User: How does a nanobody grip a surface that mixes exposed tyrosines and small greasy side chains with charged arginines and lysine? The target is a TetR/AcrR family transcriptional regulator from Acidimicrobiales.

Target sequence: MAGEQALPSTGSASERACEPVQPDTHDSILQRARDLFARQGYRGTSIRQLTSGLGLTPAALYYHFTGKEDVLAGVLAPMERDGETIIARMAQLEPTPEALREVLDRYFDLLARDIVAFRLVADDVDVQQSAVGQRLRAQARDLFAWLTGSAPEVEDRIRAAAAVGTIRLSLEQSGVEPDAHRDAIIGRALQIMTD

Starting nanobody: QVQLVESGGGLVQPGGSLRLSCAASGFTLGNPFVNWYRQVPGQGLEWVTSIDDEDDTYYADSVKGRFTVSRDNPKSTVSLQMNSLKPEDTGVYYCMAYDEDLDDPSHWGQGTQVTVSS

Here is the predicted structure of the unmutated complex.
Amino acid sequence: MAGEQALPSTGSASERACEPVQPDTHDSILQRARDLFARQGYRGTSIRQLTSGLGLTPAALYYHFTGKEDVLAGVLAPMERDGETIIARMAQLEPTPEALREVLDRYFDLLARDIVAFRLVADDVDVQQSAVGQRLRAQARDLFAWLTGSAPEVEDRIRAAAAVGTIRLSLEQSGVEPDAHRDAIIGRALQIMTD
Amino acid sequence: QVQLVESGGGLVQPGGSLRLSCAASGFTLGNPFVNWYRQVPGQGLEWVTSIDDEDDTYYADSVKGRFTVSRDNPKSTVSLQMNSLKPEDTGVYYCMAYDEDLDDPSHWGQGTQVTVSS
């Protein structure tokens, strides 16, 4: 009840006195969006669904974001930053077996941070058509170009796709402890790349 | 085909007033959710105010008490009355209409410049 919180009654919403500390509104919108996009798809998620489940007005969302695509960009921002770091590192490396291991380790980390966000980019057509989705897919093309070299044959592309796919699918099967299986997963991906 | 056209921007002295309009056409539904944003030079977009499909209004703290958003349903326009203008209100003002029933749910106008200076 508002009177229990002995604050000077600035007209703000009076929170319950024993409520746990809530995440900031910006981050709460992103977390809910991530969950809804994963459950019902990007196109299937409305602004009202994002706000009503948090007890927010649509205006509270528009204070932080210019719309659903901006919310999507926020959900995917950590993955985009990880990808930028990988691309920057690849530019410093020759394609030796040691460099290949390092790049695959970094890709493993990108996926392990948020496999749900990765699936949005990989599987949701409307996400793929978004501005942030296009940038992330450009990062994926740069990774594949580094893995396959400057004039790849079809076999080079197949090996790279299989190696990258092995990491993704193995992480999806490993559950909540992906690091326990890192060496096995990356070792298999390296074996594919060197066959 | 959906169009939004902003108008009413201009040069005004501090303490003055301007009234912006956002004329909407091509919407087949009655009252789209309308937002006003502004682009201050060197900064990103800042949300200013909203009027929702039930005509409830919402304001950023920086403009409360000075700005009033309203809708003229017969004319399919949304107006932003800006009073007591300050130099920090300078920027390009955009209206944006959102209607999730459309294939492309967000539509932006091209912006109207507001300059507050002596």

Reply: It has to cover the nonpolar parts while giving any buried polar group a partner. The site spans target helix residues such as I47, R48, P58, A59, Y62 and K68, and loop residues such as R43 and T66. Numbering is sequential along each chain, without an antibody scheme. All structures and effects here are model predictions, with no binding measurements behind them.

User: The starting design is the current lead. Would L29G in CDR1 with E100L in CDR3 be worth keeping?

Reply: Not especially; predicted binding barely changes. Binder position 29 has no lasting contact either way. E100 only grazes the target, whereas L100 rests against target I47, R48 and P58 and forms a backbone hydrogen bond with R48. The pose moves, and binder D101 and D103 pair with target R48 and K68. The extra contacts bring no net gain.

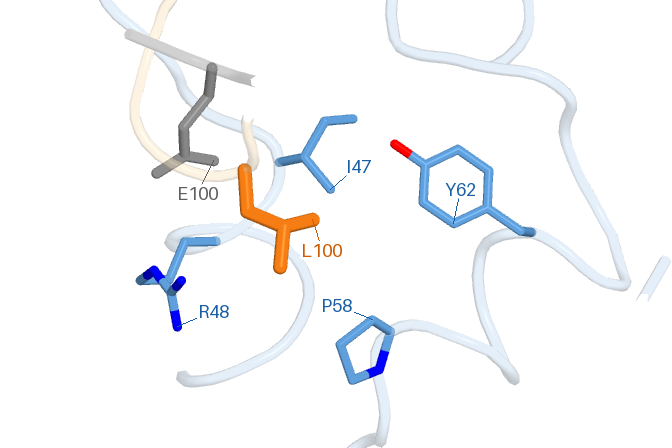
E100L near target I47, R48, P58 and Y62, with the old side chain gray, the new one orange and target residues blue. Each close-up shows one of several predicted models, with close polar atoms joined by dashes; a bond that most other predictions lack is treated as absent in the text.

User: What's the binding outcome of N35R in CDR1 with Y98F in CDR3?

Reply: A predicted reduction. In the current lead, binder N35 lies against target Y62 and binder Y98 against target I47. The mutant has no reliable pose. Arginine may crowd the tyrosine, but the lost hydroxyl at 98 could also matter.

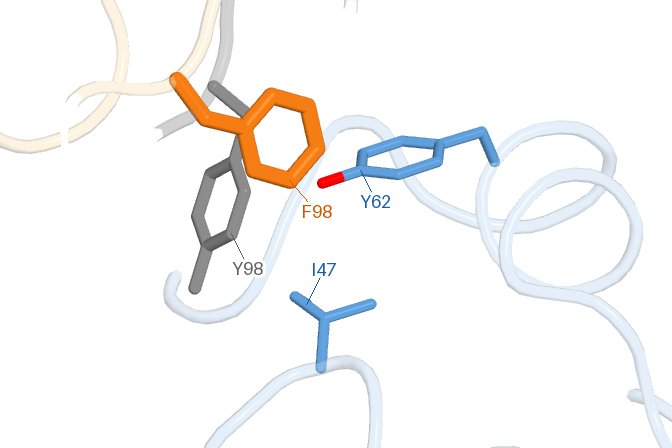
Y98F overlaid near target I47 and Y62.

User: How does N35V with M96W in CDR3 change affinity?

Reply: It probably lowers it, by the prediction. Both original side chains touch target Y62, and the model cannot place the mutant with confidence. A branched valine and a bulky indole may fit poorly around that ring, though their effects cannot be separated.

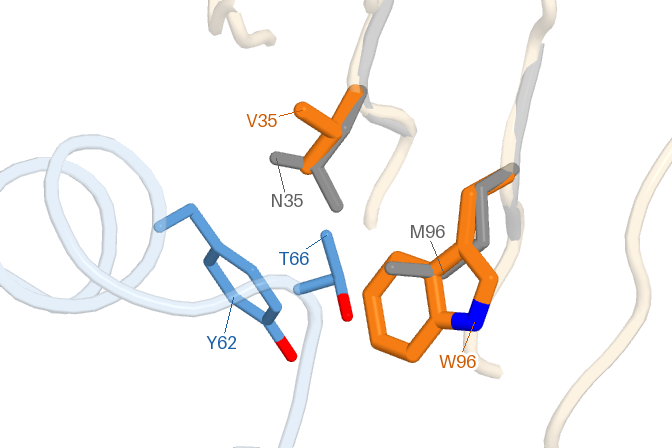
M96W and N35V overlaid near target Y62 and T66.

User: Does F33W in CDR1 with E100G strengthen the hold?

Reply: No, predicted binding stays roughly where it is. W33 covers target P58 and Y62 as F33 does, suggesting room for a larger ring, while G100 loses a marginal contact. In the shifted pose, binder L102 takes over target I47 from binder Y98, which now hydrogen-bonds to the backbone of target T66.

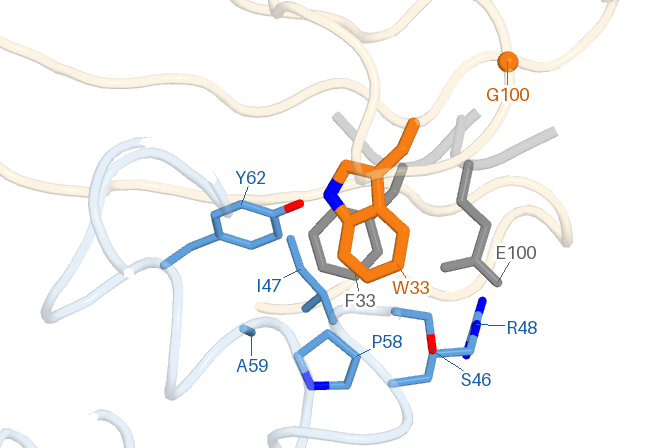
F33W and E100G near target I47, R48, P58 and Y62.

User: Is N35S with Y58K in CDR2 better, worse or the same as the current lead?

Reply: Worse, in the model, with no dependable pose. Binder Y58 normally lies on target T57 and A59. Lysine replaces its flat face with a flexible, charged chain, and serine offers less surface to target Y62. Either could contribute.

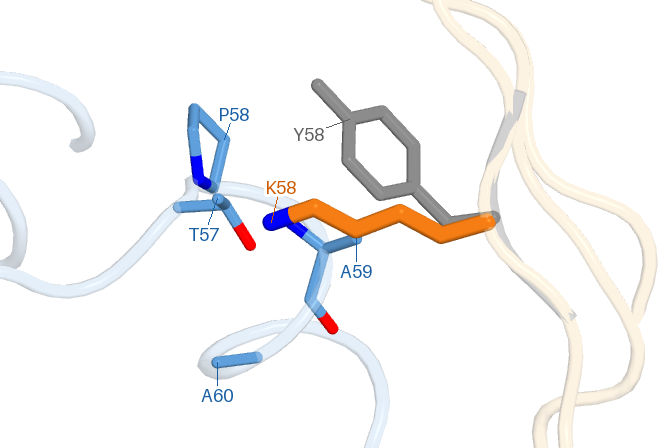
Y58K overlaid near target T57, P58, A59 and A60.

User: Does N35M alone compromise recognition?

Reply: Yes, predicted recognition suffers, and the binder finds no convincing placement. Methionine can pack well against aromatic rings, but beside target Y62 the shorter, polar asparagine apparently fits better.

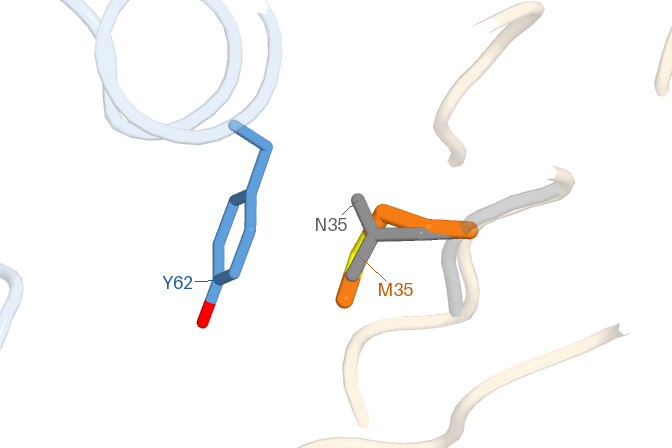
N35M overlaid near target Y62.

User: Would S50E in CDR2 be worth adopting?

Reply: No, computed binding declines. Binder S50 just brushes target A59, and the glutamate mutant lacks a trustworthy pose. A plausible cost is burying a charge against a nonpolar patch.

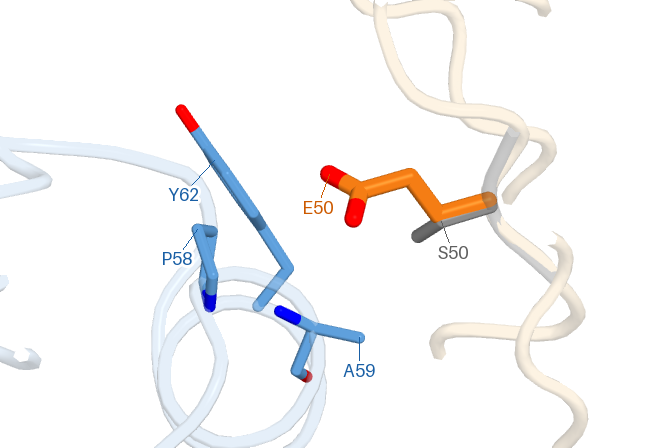
S50E overlaid near target P58, A59 and Y62.

User: What comes of F33I with N35L?

Reply: A reduction in predicted binding. Binder F33 and N35 both meet target Y62, and F33 also covers target P58. With two aliphatic replacements the pose becomes uncertain, so greasiness alone seems insufficient here.

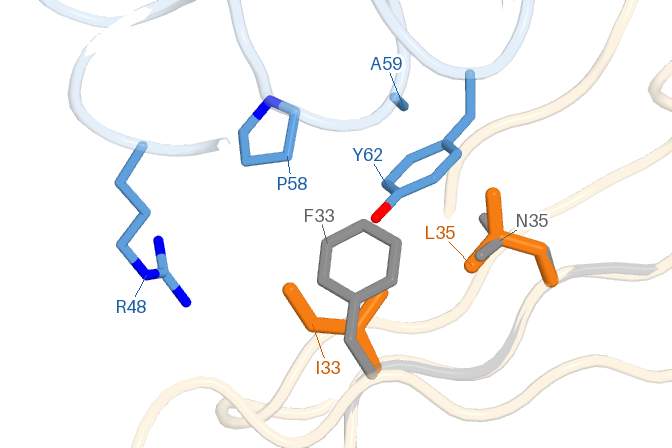
F33I and N35L overlaid near target P58, A59 and Y62.

User: How does Y98D with D103G, both in CDR3, affect affinity?

Reply: The prediction raises it substantially, and this mutant becomes the current lead. Binder Y98 lies against target I47, whereas D98 touches target Y62 and hydrogen-bonds to it. Position 103 goes from no stable contact to grazing target R43. As the pose adjusts, binder F33 reaches target I47 and binder D52 forms a salt bridge with target R48. Aspartate may satisfy the tyrosine's hydroxyl while glycine lets the loop settle, but neither can take the credit alone.

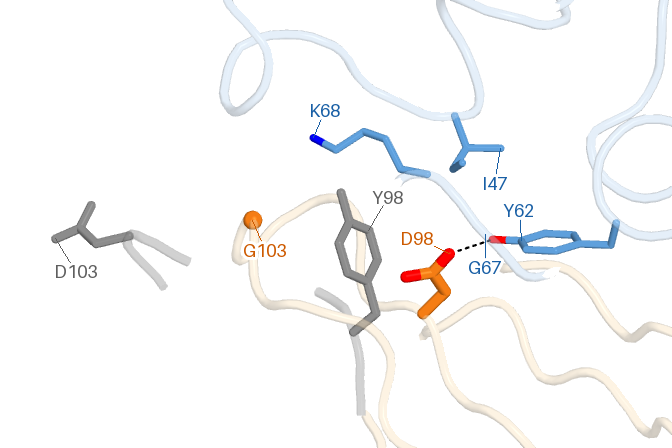
Y98D and D103G near target I47, Y62, G67 and K68.

User: Does S50K with E100N strengthen the hold?

Reply: No, modelled binding gets much weaker, and no pose is reliable. In the current lead, binder S50 skims target A59 and Y62, while binder E100 touches target S46 and hydrogen-bonds to the backbone of target I47. As with glutamate, a charge at 50 may be unwelcome, though the change at 100 could share the blame.

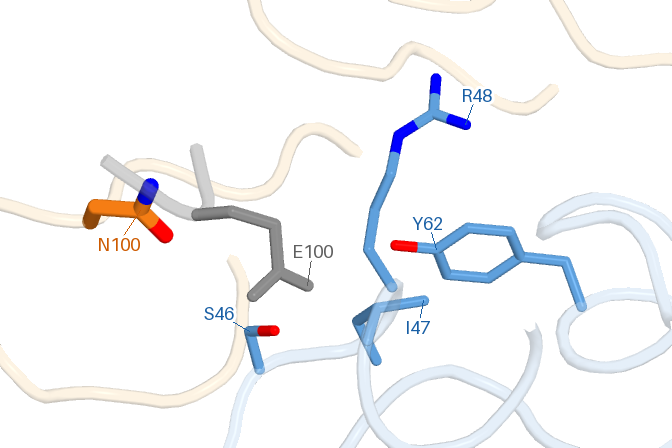
E100N overlaid near target S46, I47, R48 and Y62.

User: Is P32L in CDR1 with L102D in CDR3 better, worse or the same?

Reply: About the same, as predicted. Binder position 32 stays out of steady contact. L102 has no consistent partner, while D102 forms a salt bridge with target R43, as does binder D104. Such pairs may only repay the cost of shedding water. The changes are not kept.

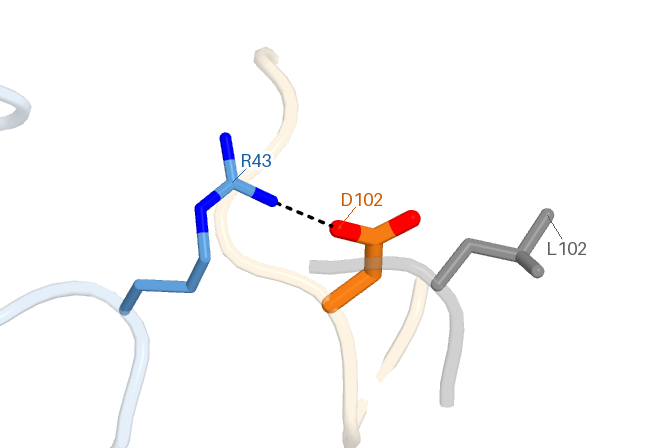
L102D near target R43.

User: Does D52V in CDR2 compromise recognition?

Reply: No, predicted recognition improves, and this becomes the current lead. Binder D52 gives up its salt bridge with target R48, and valine only lightly touches target P58. Binder S50 replaces W47 against target A59. These contacts don't readily explain the gain. Perhaps, with binder D53 and E100 both available to that arginine, another carboxylate costs more than it returns.

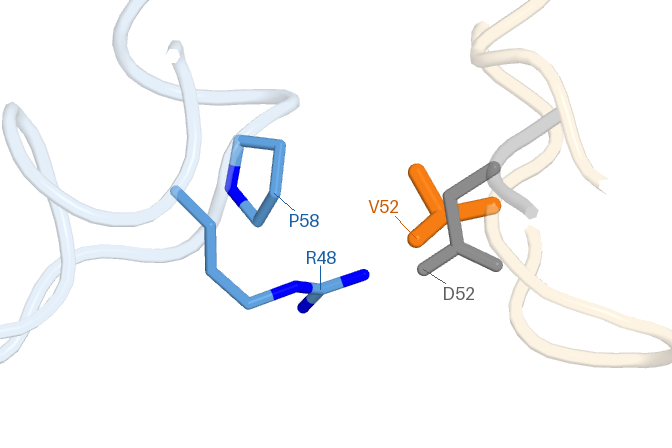
D52V near target R48 and P58.

User: Would N35D be worth keeping?

Reply: No, predicted binding falls sharply, and the pose is unresolved. Aspartate is nearly the shape of asparagine, so the likely problem is a negative charge, or a missing hydrogen-bond donor, beside target Y62, which binder D98 already engages.

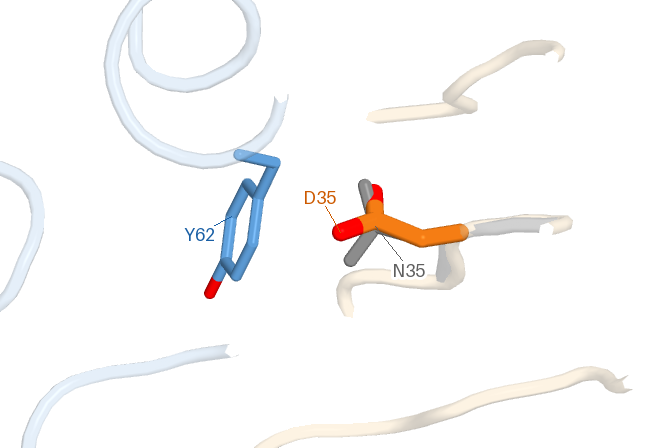
N35D overlaid near target Y62.

User: What's the outcome of F33E with D104E in CDR3?

Reply: A large predicted reduction, with no credible pose. Binder F33 spans target I47, P58 and Y62, a poor setting for a carboxylate. Binder D104 touches and hydrogen-bonds to target Y42, close to the like charge of target E69, so lengthening it could also hurt.

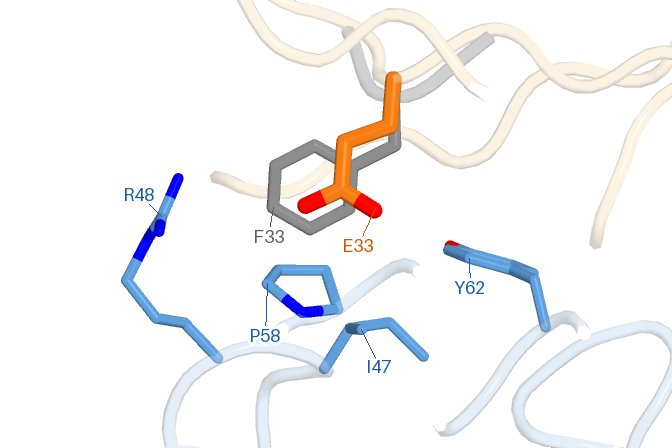
F33E overlaid near target I47, R48, P58 and Y62.

User: How does S50L with E100H change affinity?

Reply: It is expected to stay about level, so the current lead stands. Binder S50 contacts target A59, and leucine extends that to target P58 and Y62. H100 trades a salt bridge with target R48 for a hydrogen bond and packing, and binder D53 loses its own bridge. Binder W47 and D104 pick up target A59 and K68. Added packing may offset the lost ion pairs, and position 50 evidently has room for an uncharged side chain.

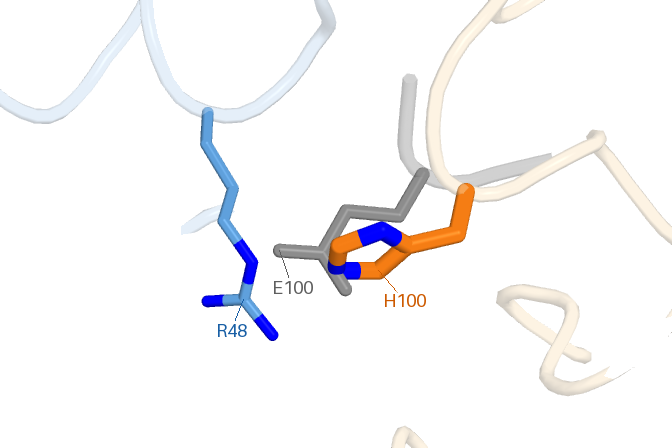
E100H near target R48.

User: Does S106L in CDR3 strengthen the hold?

Reply: No, computed binding is far weaker. Binder S106 grazes target T66 and G67, while leucine grazes only T66. The pose moves and binder W47 gains target A59. Those small differences don't account for the loss, though leucine might disturb the shape of CDR3.

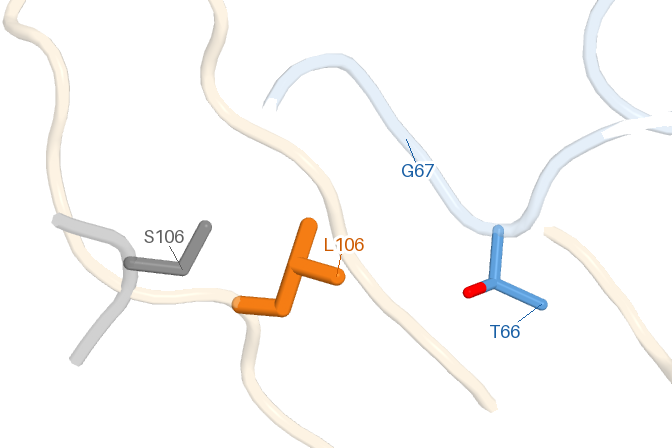
S106L near target T66 and G67.

User: Is Y58M better, worse or the same?

Reply: Much worse, according to the model. Binder Y58 covers target T57 and A59, whereas methionine meets A59 and A60 in a displaced pose. The rigid ring may help fix the binder's orientation, which would also fit the result with lysine.

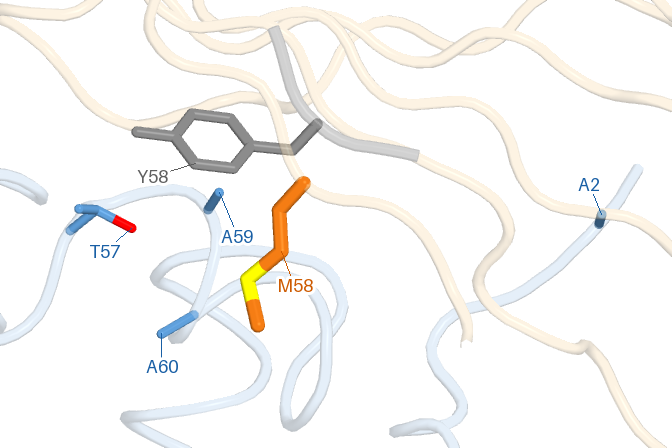
Y58M near target T57, A59 and A60.

User: Does N35S on its own compromise recognition?

Reply: Yes, in the prediction it does. Binder N35 sits snugly against target Y62, but serine hardly reaches it, and the pose shifts. Together with the methionine and aspartate results, this suggests that both the size and the neutral amide of asparagine matter.

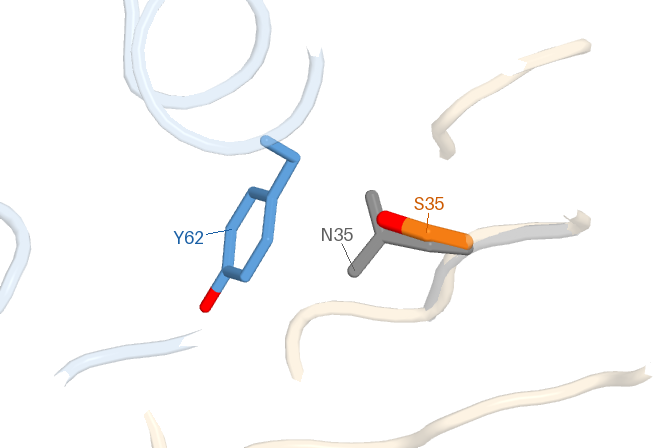
N35S near target Y62.

User: Which design is best overall?

Reply: The one carrying Y98D, D103G and D52V. It has a confidently modelled interface and is predicted to bind far better than the start.

Its sequence: QVQLVESGGGLVQPGGSLRLSCAASGFTLGNPFVNWYRQVPGQGLEWVTSIVDEDDTYYADSVKGRFTVSRDNPKSTVSLQMNSLKPEDTGVYYCMADDEDLGDPSHWGQGTQVTVSS

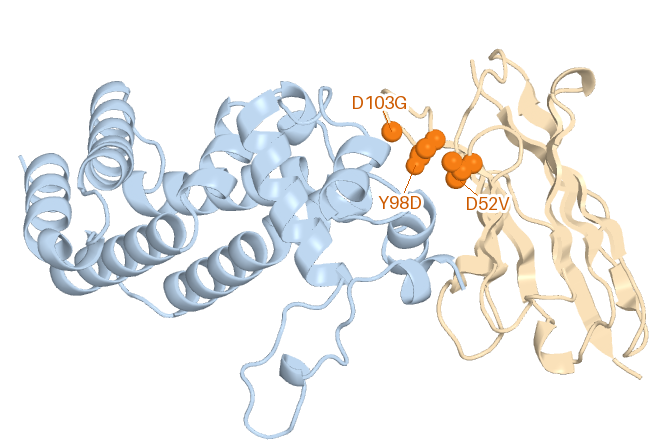
The final complex, with the target pale blue, the binder pale orange and side chains that differ from the start as orange spheres.

User: What does this target want from a binder?

Reply: The predictions favor a close fit around target Y62, built from an aromatic at binder 33, asparagine at 35, M96, and framework Y37 and W47. Y37 also hydrogen-bonds to the backbone of target Y62 and F65. Aspartate at 98 adds a hydrogen bond to target Y62 and is favored together with glycine at 103.

Around that core, they favor tyrosine at binder 58 over target T57 and A59, serine at 106, an uncharged residue at 50, and valine over aspartate at 52. Binder D53 and E100 pair with target R48, although position 100 tolerates several replacements in paired changes.

They argue against replacing binder N35 or Y58, adding bulk at 106, or putting charge at 33 or 50. Extra salt bridges to target R43, R48 or K68 are no guarantee of stronger predicted binding.